The target is a bacterial DUF2283 domain-containing protein.

Target sequence: MRLLYDEHGDVLDVFFTEHESEVAKAGYELRKGIVLYLTAKMLPAQLTLVNYHRLTQLPAIHFDELAAHSGQIRKKLLRVVSTPPLSAILRIDPKTNYGHIMSPALLDVCVA

Starting nanobody, numbered sequentially along the chain: EVQLVESGGGLVQAGGSLRLSCVASGITVEDYQLAWYRQPPGNERDWVATIFSGSTFYADSVKGRFTVSRDNAKNTLYLQMNSLEPEDTATYYCWDLADDIWGQGTLVTVSS

Predicted structure:
Amino acid sequence: MRLLYDEHGDVLDVFFTEHESEVAKAGYELRKGIVLYLTAKMLPAQLTLVNYHRLTQLPAIHFDELAAHSGQIRKKLLRVVSTPPLSAILRIDPKTNYGHIMSPALLDVCVA
Amino acid sequence: EVQLVESGGGLVQAGGSLRLSCVASGITVEDYQLAWYRQPPGNERDWVATIFSGSTFYADSVKGRFTVSRDNAKNTLYLQMNSLEPEDTATYYCWDLADDIWGQGTLVTVSS
Repeated sequence: MRLLYDEHGDVLDVFFTEHESEVAKAGYELRKGIVLYLTAKMLPAQLTLVNYHRLTQLPAIHFDELAAHSGQIRKKLLRVVSTPPLSAILRIDPKTNYGHIMSPALLDVCVA
Repeated sequence: EVQLVESGGGLVQAGGSLRLSCVASGITVEDYQLAWYRQPPGNERDWVATIFSGSTFYADSVKGRFTVSRDNAKNTLYLQMNSLEPEDTATYYCWDLADDIWGQGTLVTVSS
């Protein structure tokens, strides 16, 4: 897992594959500024967080675009976000679709 | 058809070591996100470790003691368990995230 942080834009990119662009098939917006990219097998390829520091300071975030999905797509998205490595970054309640961004210290330990 | 077959469980003394194996068919362990879970007697299934794309992730309770790895030539996932404690007693399962397929499990008993 590799992290790239743009301090000027406050954008965090998390890459779960060796070649992030080669394996990503589709991007799924979970809410404005949070995009999960998946492979054709629905495996995590990349997560992008815009306004990362602001997001980490919010006590609750509504994942409204995730909530808008239904059927098999929603089931697969929930499976990915509720298991590591994604669950180490995003903590989402599947009943309410509210959650928060996990501590940067946990991300530093996973990367380091 | 995807199948996962765990083995290597048994009785071991506290402080001992054990290596579990999960042989996969119908998928390639190199290309998939695979995980170890465990179910202590009378309890729910708990996440233990995940491997995907050269990265590994561990539950806090096993970090530093357990190591997940794979042998691509044998299409096999491993869990090396060191410094075992009685609280590690459980049935251990491997899991294929993409297909939501579980193995049958292998029992590990750690005596005090």

All structures and binding effects here were computed, not measured, and may be mistaken.

## Mutant 1: Tyr32Lys and Phe57Met

Tyr32Lys in CDR1, together with Phe57Met in CDR2, made the modelled interaction weaker. In the starting design, Tyr32 lay against the target's Lys41, and Phe57 against its Met1 and Pro85. The mutant could not be placed reliably on the target. Putting a positive charge beside Lys41 and losing the ring at 57 were both plausible costs, but they were not tested separately.

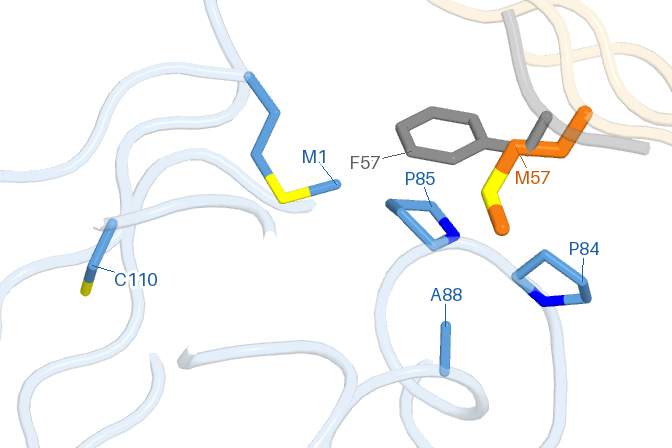
Phe57Met near target Met1, Pro84 and Pro85, with the old side chain in gray, the new one in orange and target residues in blue. Throughout, dashed lines are the polar contacts of just the one model drawn; a bond that most other predictions lack is treated as absent in the text.

## Mutant 2: Gln33Leu

With Gln33Leu in CDR1, computed binding went up sharply. Glutamine had hydrogen-bonded to the backbone of target Pro84, whereas leucine packed against target Pro44. Binder Leu97 also gained contact with target Thr83, while Ser53 and Phe57 lost their packing on target Thr17 and Met1, respectively. This proline-rich patch apparently valued nonpolar packing above the hydrogen bond. The mutant became the incumbent.

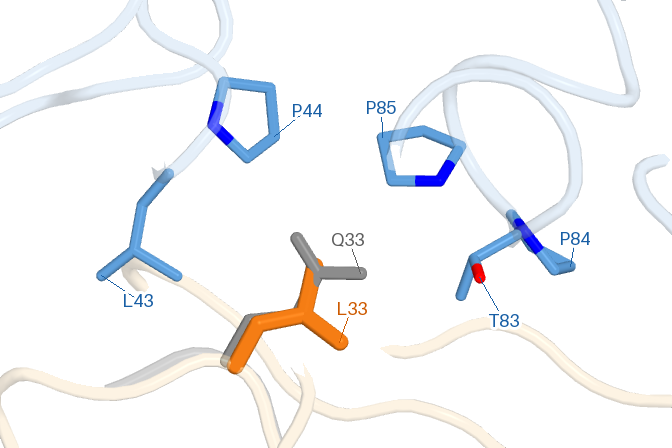
Gln33Leu among target Leu43, Pro44, Pro84 and Pro85.

## Mutant 3: Leu33Val and Thr50Trp

Combining Leu33Val with Thr50Trp in CDR2 was strongly disfavored by the calculation. The incumbent's Leu33 reached target Pro44, and its Thr50 only grazed target Pro84. No dependable complex emerged for the mutant. Valine may have been too short, or tryptophan too bulky for the space beside Pro84.

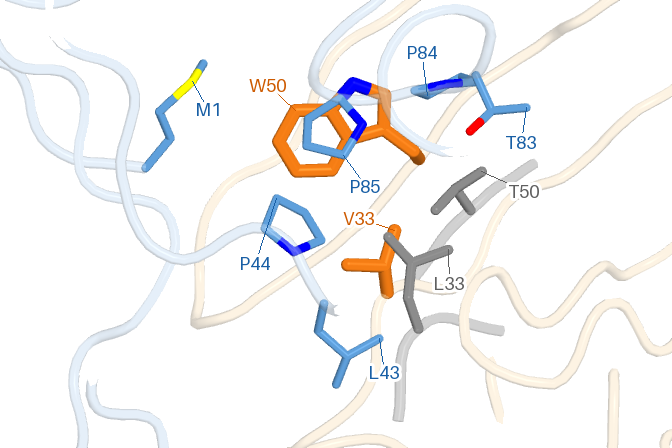
Leu33Val and Thr50Trp with target Pro44, Pro84 and Pro85.

## Mutant 4: Leu97Val

Leu97Val in CDR3 lowered computed binding. Valine kept the backbone hydrogen bond to target Arg79 and the packing on Arg79 and Thr83, but no longer reached Val80. Binder Thr50 and Phe52 gained contacts with target prolines, while Ser53, Trp95 and Ala98 lost theirs with Glu18, Thr83 and Leu43, respectively. Leucine's extra length probably helped seat the loop, and it was retained.

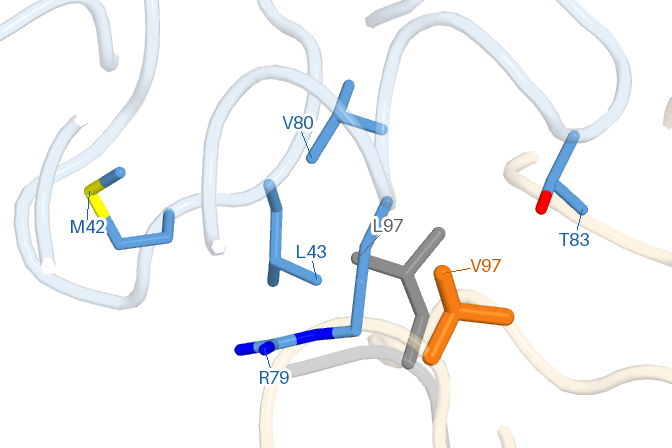
Leu97Val beside target Arg79, Val80 and Thr83.

## Mutant 5: Ser53Lys

The modelled interaction got weaker with Ser53Lys in CDR2. The incumbent's serine hydrogen-bonded to target Glu22 and the backbone of Glu18. Lysine instead lay against Glu22 and formed a salt bridge with it, while binder Phe52 lost contact with target Thr17. Charge pairs near solvent often yield little, and this one apparently did not repay the lost contacts.

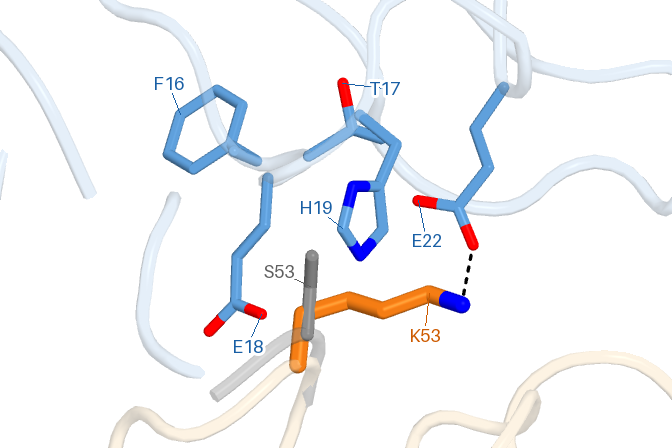
Ser53Lys near target Thr17, Glu18 and Glu22.

## Mutant 6: Thr50Phe and Ala59Ile

The CDR2 pair Thr50Phe and Ala59Ile was computed to be highly unfavorable. Thr50 had only skimmed target Pro84, Ala59 had no consistent target contact, and the mutant's binding position was uncertain. As in mutant 3, a large ring at 50 may have crowded the interface, although both mutants carried a second mutation that could have been responsible.

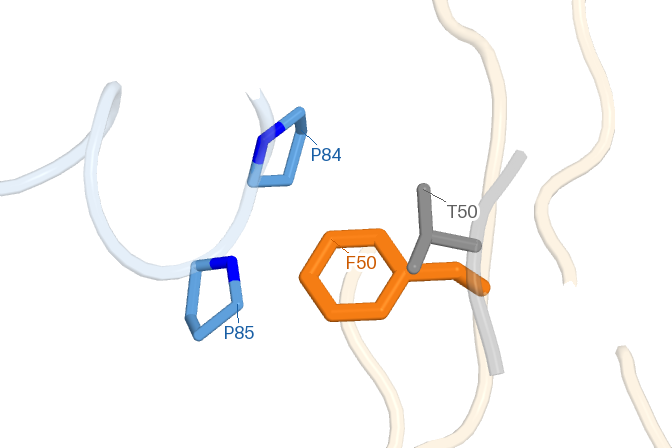
Thr50Phe next to target Pro84 and Pro85.

## Mutant 7: Ser53Tyr

Ser53Tyr strengthened the modelled interaction. In place of serine's hydrogen bonds, the ring lay along target Thr17, Glu18 and His19. The backbone of binder Gly54 picked up a hydrogen bond to Glu18, and binder Thr50 settled against target Pro84. Polar though it was, this loop seemed to suit a broad ring better than lysine's charge. Tyr53 joined Leu33 in the incumbent.

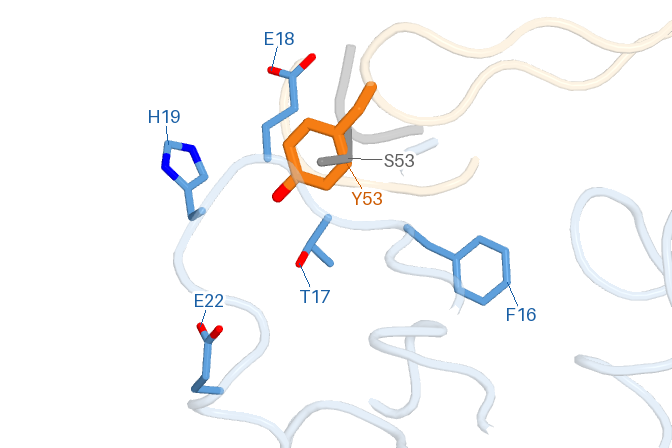
Ser53Tyr with target Thr17, Glu18, His19 and Glu22.

## Mutant 8: Tyr32Trp and Leu97Arg

Computed binding fell steeply with Tyr32Trp plus Leu97Arg. Tyr32 had rested on target Lys41, while Leu97 covered Val80 and Thr83 and bonded to Arg79 through its backbone. The mutant had no trustworthy bound arrangement. Arginine would have brought a charge onto a partly nonpolar patch beside another arginine, though the larger ring at 32 may also have contributed.

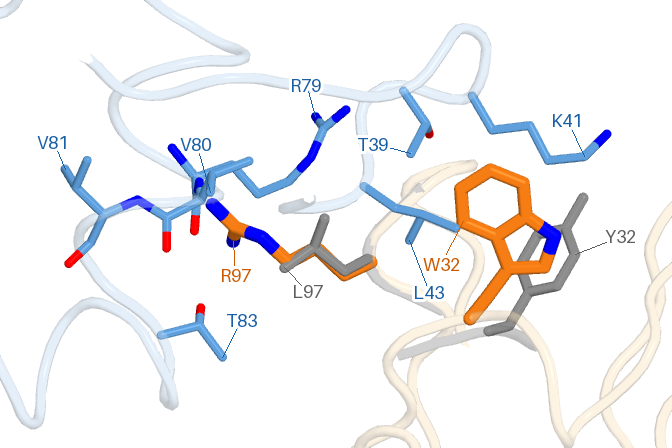
Leu97Arg and Tyr32Trp, overlaid on the earlier design's pose, near target Lys41, Arg79, Val80 and Thr83.

## Mutant 9: Leu33Ile and Ser55Gly

Leu33Ile with Ser55Gly in CDR2 was disfavored by the calculation. Isoleucine kept contact with target Pro44 and added Leu43, but glycine gave up serine's hydrogen bond to the backbone of target Met1. Binder Tyr53 shifted from Glu18 toward Phe16 and the Pro44 backbone, Phe52 left Pro44, and Gly54 lost its bond to Glu18. That rearrangement of CDR2 may explain the loss, and either mutation could have caused it.

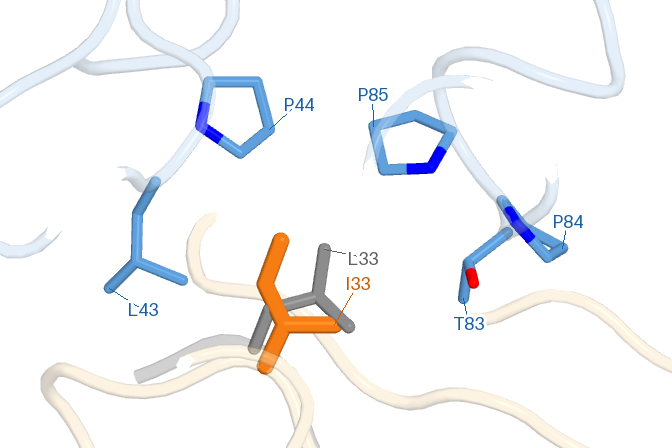
Leu33Ile among target Leu43, Pro44, Pro84 and Pro85.

## Mutant 10: Leu97Pro

Leu97Pro made the modelled interaction much weaker, and no reliable complex was found. Proline lacks the reach that let leucine cover target Val80 and Thr83. It also constrains the backbone, which may have disturbed the hydrogen bond from this position to target Arg79.

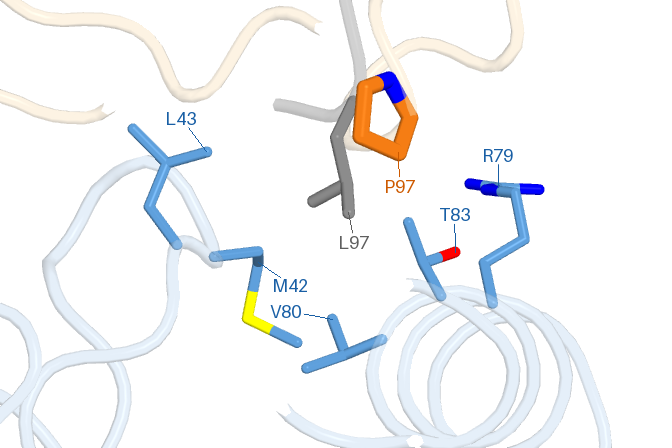
Leu97Pro beside target Arg79, Val80 and Thr83.

## Mutant 11: Leu97Ala and Ala98Tyr

The adjacent CDR3 mutations Leu97Ala and Ala98Tyr sent computed binding far down. In the incumbent, Leu97 met target Val80 and Thr83, and Ala98 sat against target Leu43. The mutant's placement was too uncertain to read contacts from. Trimming 97 probably removed useful packing, and tyrosine may have been too large at 98.

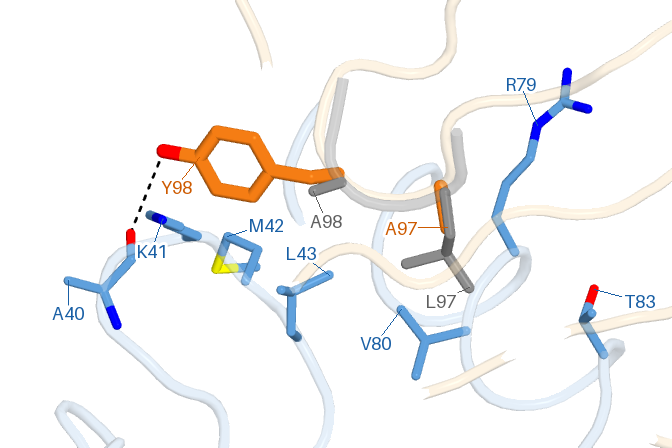
Ala98Tyr and Leu97Ala near target Met42, Leu43, Arg79 and Val80.

## Mutant 12: Thr50Glu and Leu97Gly

Thr50Glu paired with Leu97Gly was heavily disfavored by the calculation, which again gave no dependable complex. Glutamate would have put a charge where threonine touched the nonpolar ring of target Pro84. Glycine removed the side chain that covered target Val80 and Thr83. Either could have been enough.

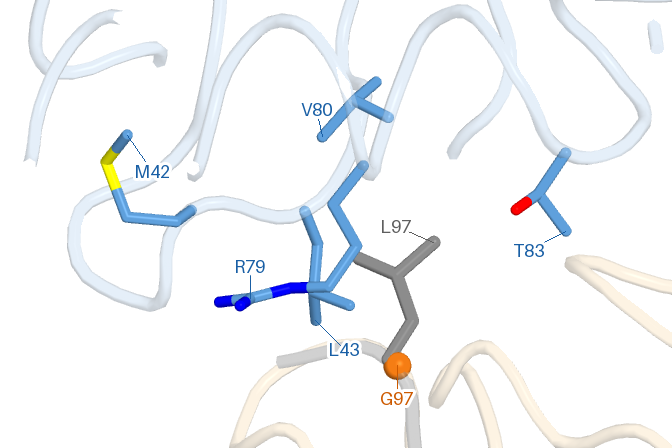
Leu97Gly, overlaid on the earlier design's pose, with target Arg79, Val80 and Thr83.

## Mutant 13: Tyr53Gly

Computed binding went down with Tyr53Gly. Where tyrosine had covered target Thr17, Glu18 and His19, glycine merely brushed Phe16 and Glu18, and binder Gly54 lost its backbone bond to Glu18. This supported the idea that the ring both supplied packing and helped position the neighboring backbone.

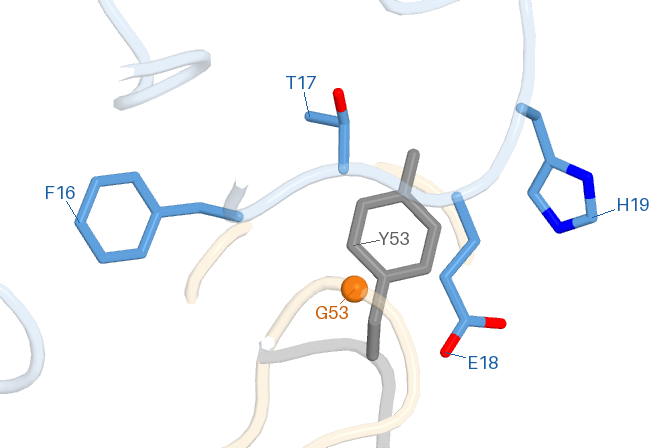
Tyr53Gly near target Phe16, Thr17, Glu18 and His19.

## Mutant 14: Phe52Tyr and Phe57Trp

Together, Phe52Tyr and Phe57Trp in CDR2 were computed to be favorable. Tyr52 kept phenylalanine's packing on target Phe16, Leu43 and Pro44, lost Thr17, and added a hydrogen bond to the Pro44 backbone. Trp57 stayed on target Met1 and Pro85, although both it and binder Thr50 lost contact with Pro84. The new hydrogen bond or the broader ring at 57 could have supplied the gain. Both mutations were carried into the incumbent.

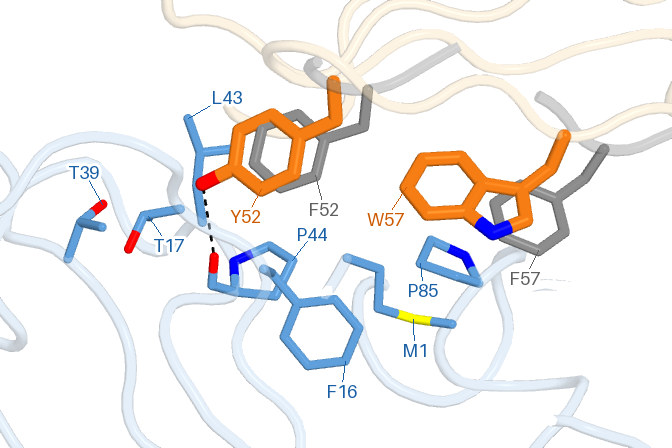
Phe52Tyr and Phe57Trp with target Met1, Phe16, Leu43, Pro44 and Pro85.

## Mutant 15: Ser55Tyr

Ser55Tyr left computed binding essentially unchanged. Serine's hydrogen bond to the backbone of target Met1 gave way to ring packing on Met1 and Phe16. The two kinds of contact seemed to be worth about the same here, and the incumbent kept Ser55.

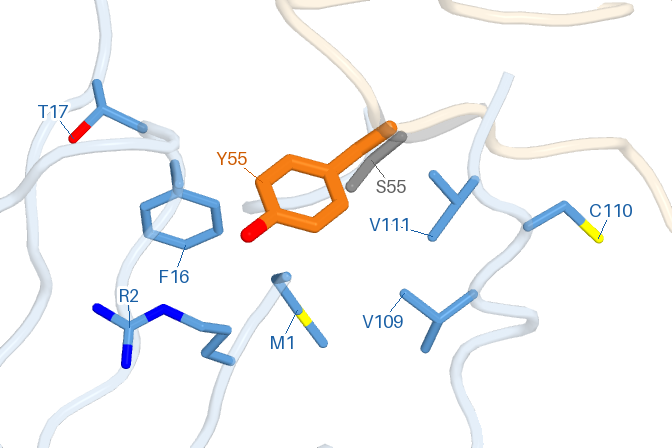
Ser55Tyr beside target Met1 and Phe16.

## Mutant 16: Ala98Ile

With Ala98Ile, the modelled interaction became far weaker. Isoleucine kept alanine's contact with target Leu43 and added packing on Met42 and a backbone hydrogen bond to Arg79. Binder Tyr32, Leu33 and Thr50 gained contacts too. However, binder Asp31 lost its salt bridge to target Lys41, Tyr52 left Leu43, and Trp57 left Met1. The extra bulk may have nudged the nanobody out of a better fit, though the contacts alone did not explain so large a drop.

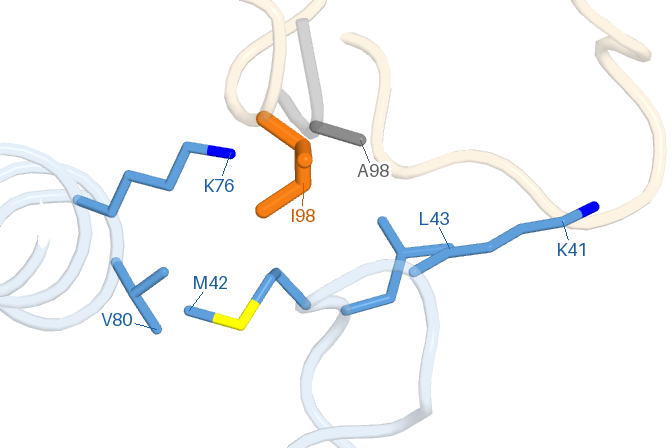
Ala98Ile near target Lys41, Met42, Leu43 and Val80.

## Mutant 17: Asp31Glu and Tyr52Pro

Asp31Glu in CDR1 combined with Tyr52Pro was computed to be very unfavorable. Asp31 had paired with target Lys41 while lying near the like-charged Glu22. Tyr52 had covered target Phe16, Leu43 and Pro44 and bonded to the Pro44 backbone. The mutant could not be positioned with confidence. Replacing that ring with proline looked the more disruptive change, but the longer acid at 31 was not tested alone.

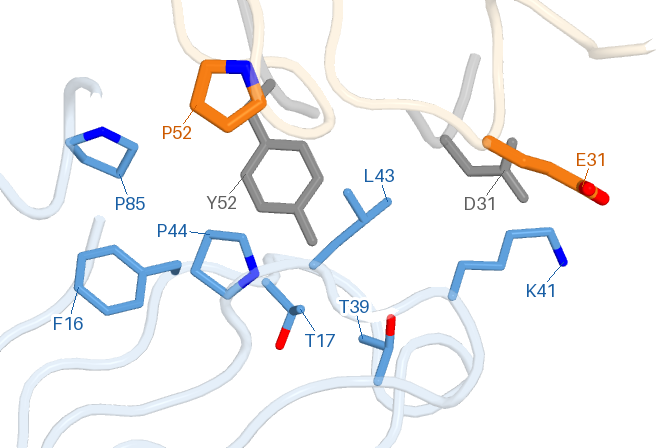
Tyr52Pro and Asp31Glu with target Phe16, Lys41, Leu43 and Pro44.

## Mutant 18: Leu97Asp

Leu97Asp reduced computed binding by a wide margin. Aspartate retained contact with target Leu43 and the backbone bond to Arg79, and it added a salt bridge to Arg79. Binder Thr50 also regained contact with target Pro84. But leucine's packing on Arg79, Val80 and Thr83 was gone. Even a complementary charge apparently could not replace nonpolar coverage here.

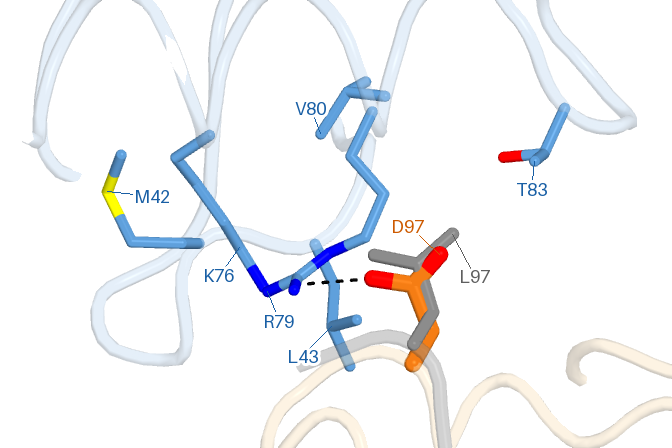
Leu97Asp beside target Leu43, Arg79, Val80 and Thr83.

## The resulting design and the target's preferences

The best design overall was mutant 14, carrying Gln33Leu, Phe52Tyr, Ser53Tyr and Phe57Trp. Its complex was modelled with confidence, and its predicted binding was far stronger than that of the starting nanobody.

Final sequence: EVQLVESGGGLVQAGGSLRLSCVASGITVEDYLLAWYRQPPGNERDWVATIYYGSTWYADSVKGRFTVSRDNAKNTLYLQMNSLEPEDTATYYCWDLADDIWGQGTLVTVSS

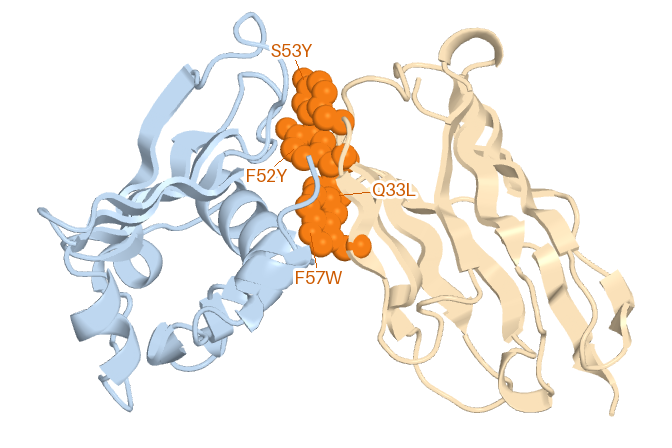
The whole final complex, with the target in pale blue, the binder in pale orange and side chains that differ from the start as orange spheres.

The predictions favored leucine at binder position 33, against target Pro44, and at 97, across target Leu43, Arg79, Val80 and Thr83. In CDR2 they favored aromatic rings: Tyr52 on target Phe16, Leu43 and Pro44, Trp57 on Met1 and Pro85, and Tyr53 along the loop from Thr17 to Glu22, where it finally also hydrogen-bonded to Glu22. Position 55 accepted either serine or tyrosine, while 98 did best with the small alanine.

Around these positions, binder Asp31 and Tyr32 engaged target Lys41, Trp47 lay on Pro84, Trp95 packed on Arg79 and Thr83, and Asp100 paired with Arg79. None was varied alone, so their individual worth remained uncertain.

The calculations argued against shortening Leu97, making it proline, stripping the ring from 53 or enlarging 98. Bulk or charge at 50 also looked risky, though only from double mutants. Above all, they favored well-fitted packing over added charge pairs: new salt bridges at 53 and 97 both came with weaker predicted binding.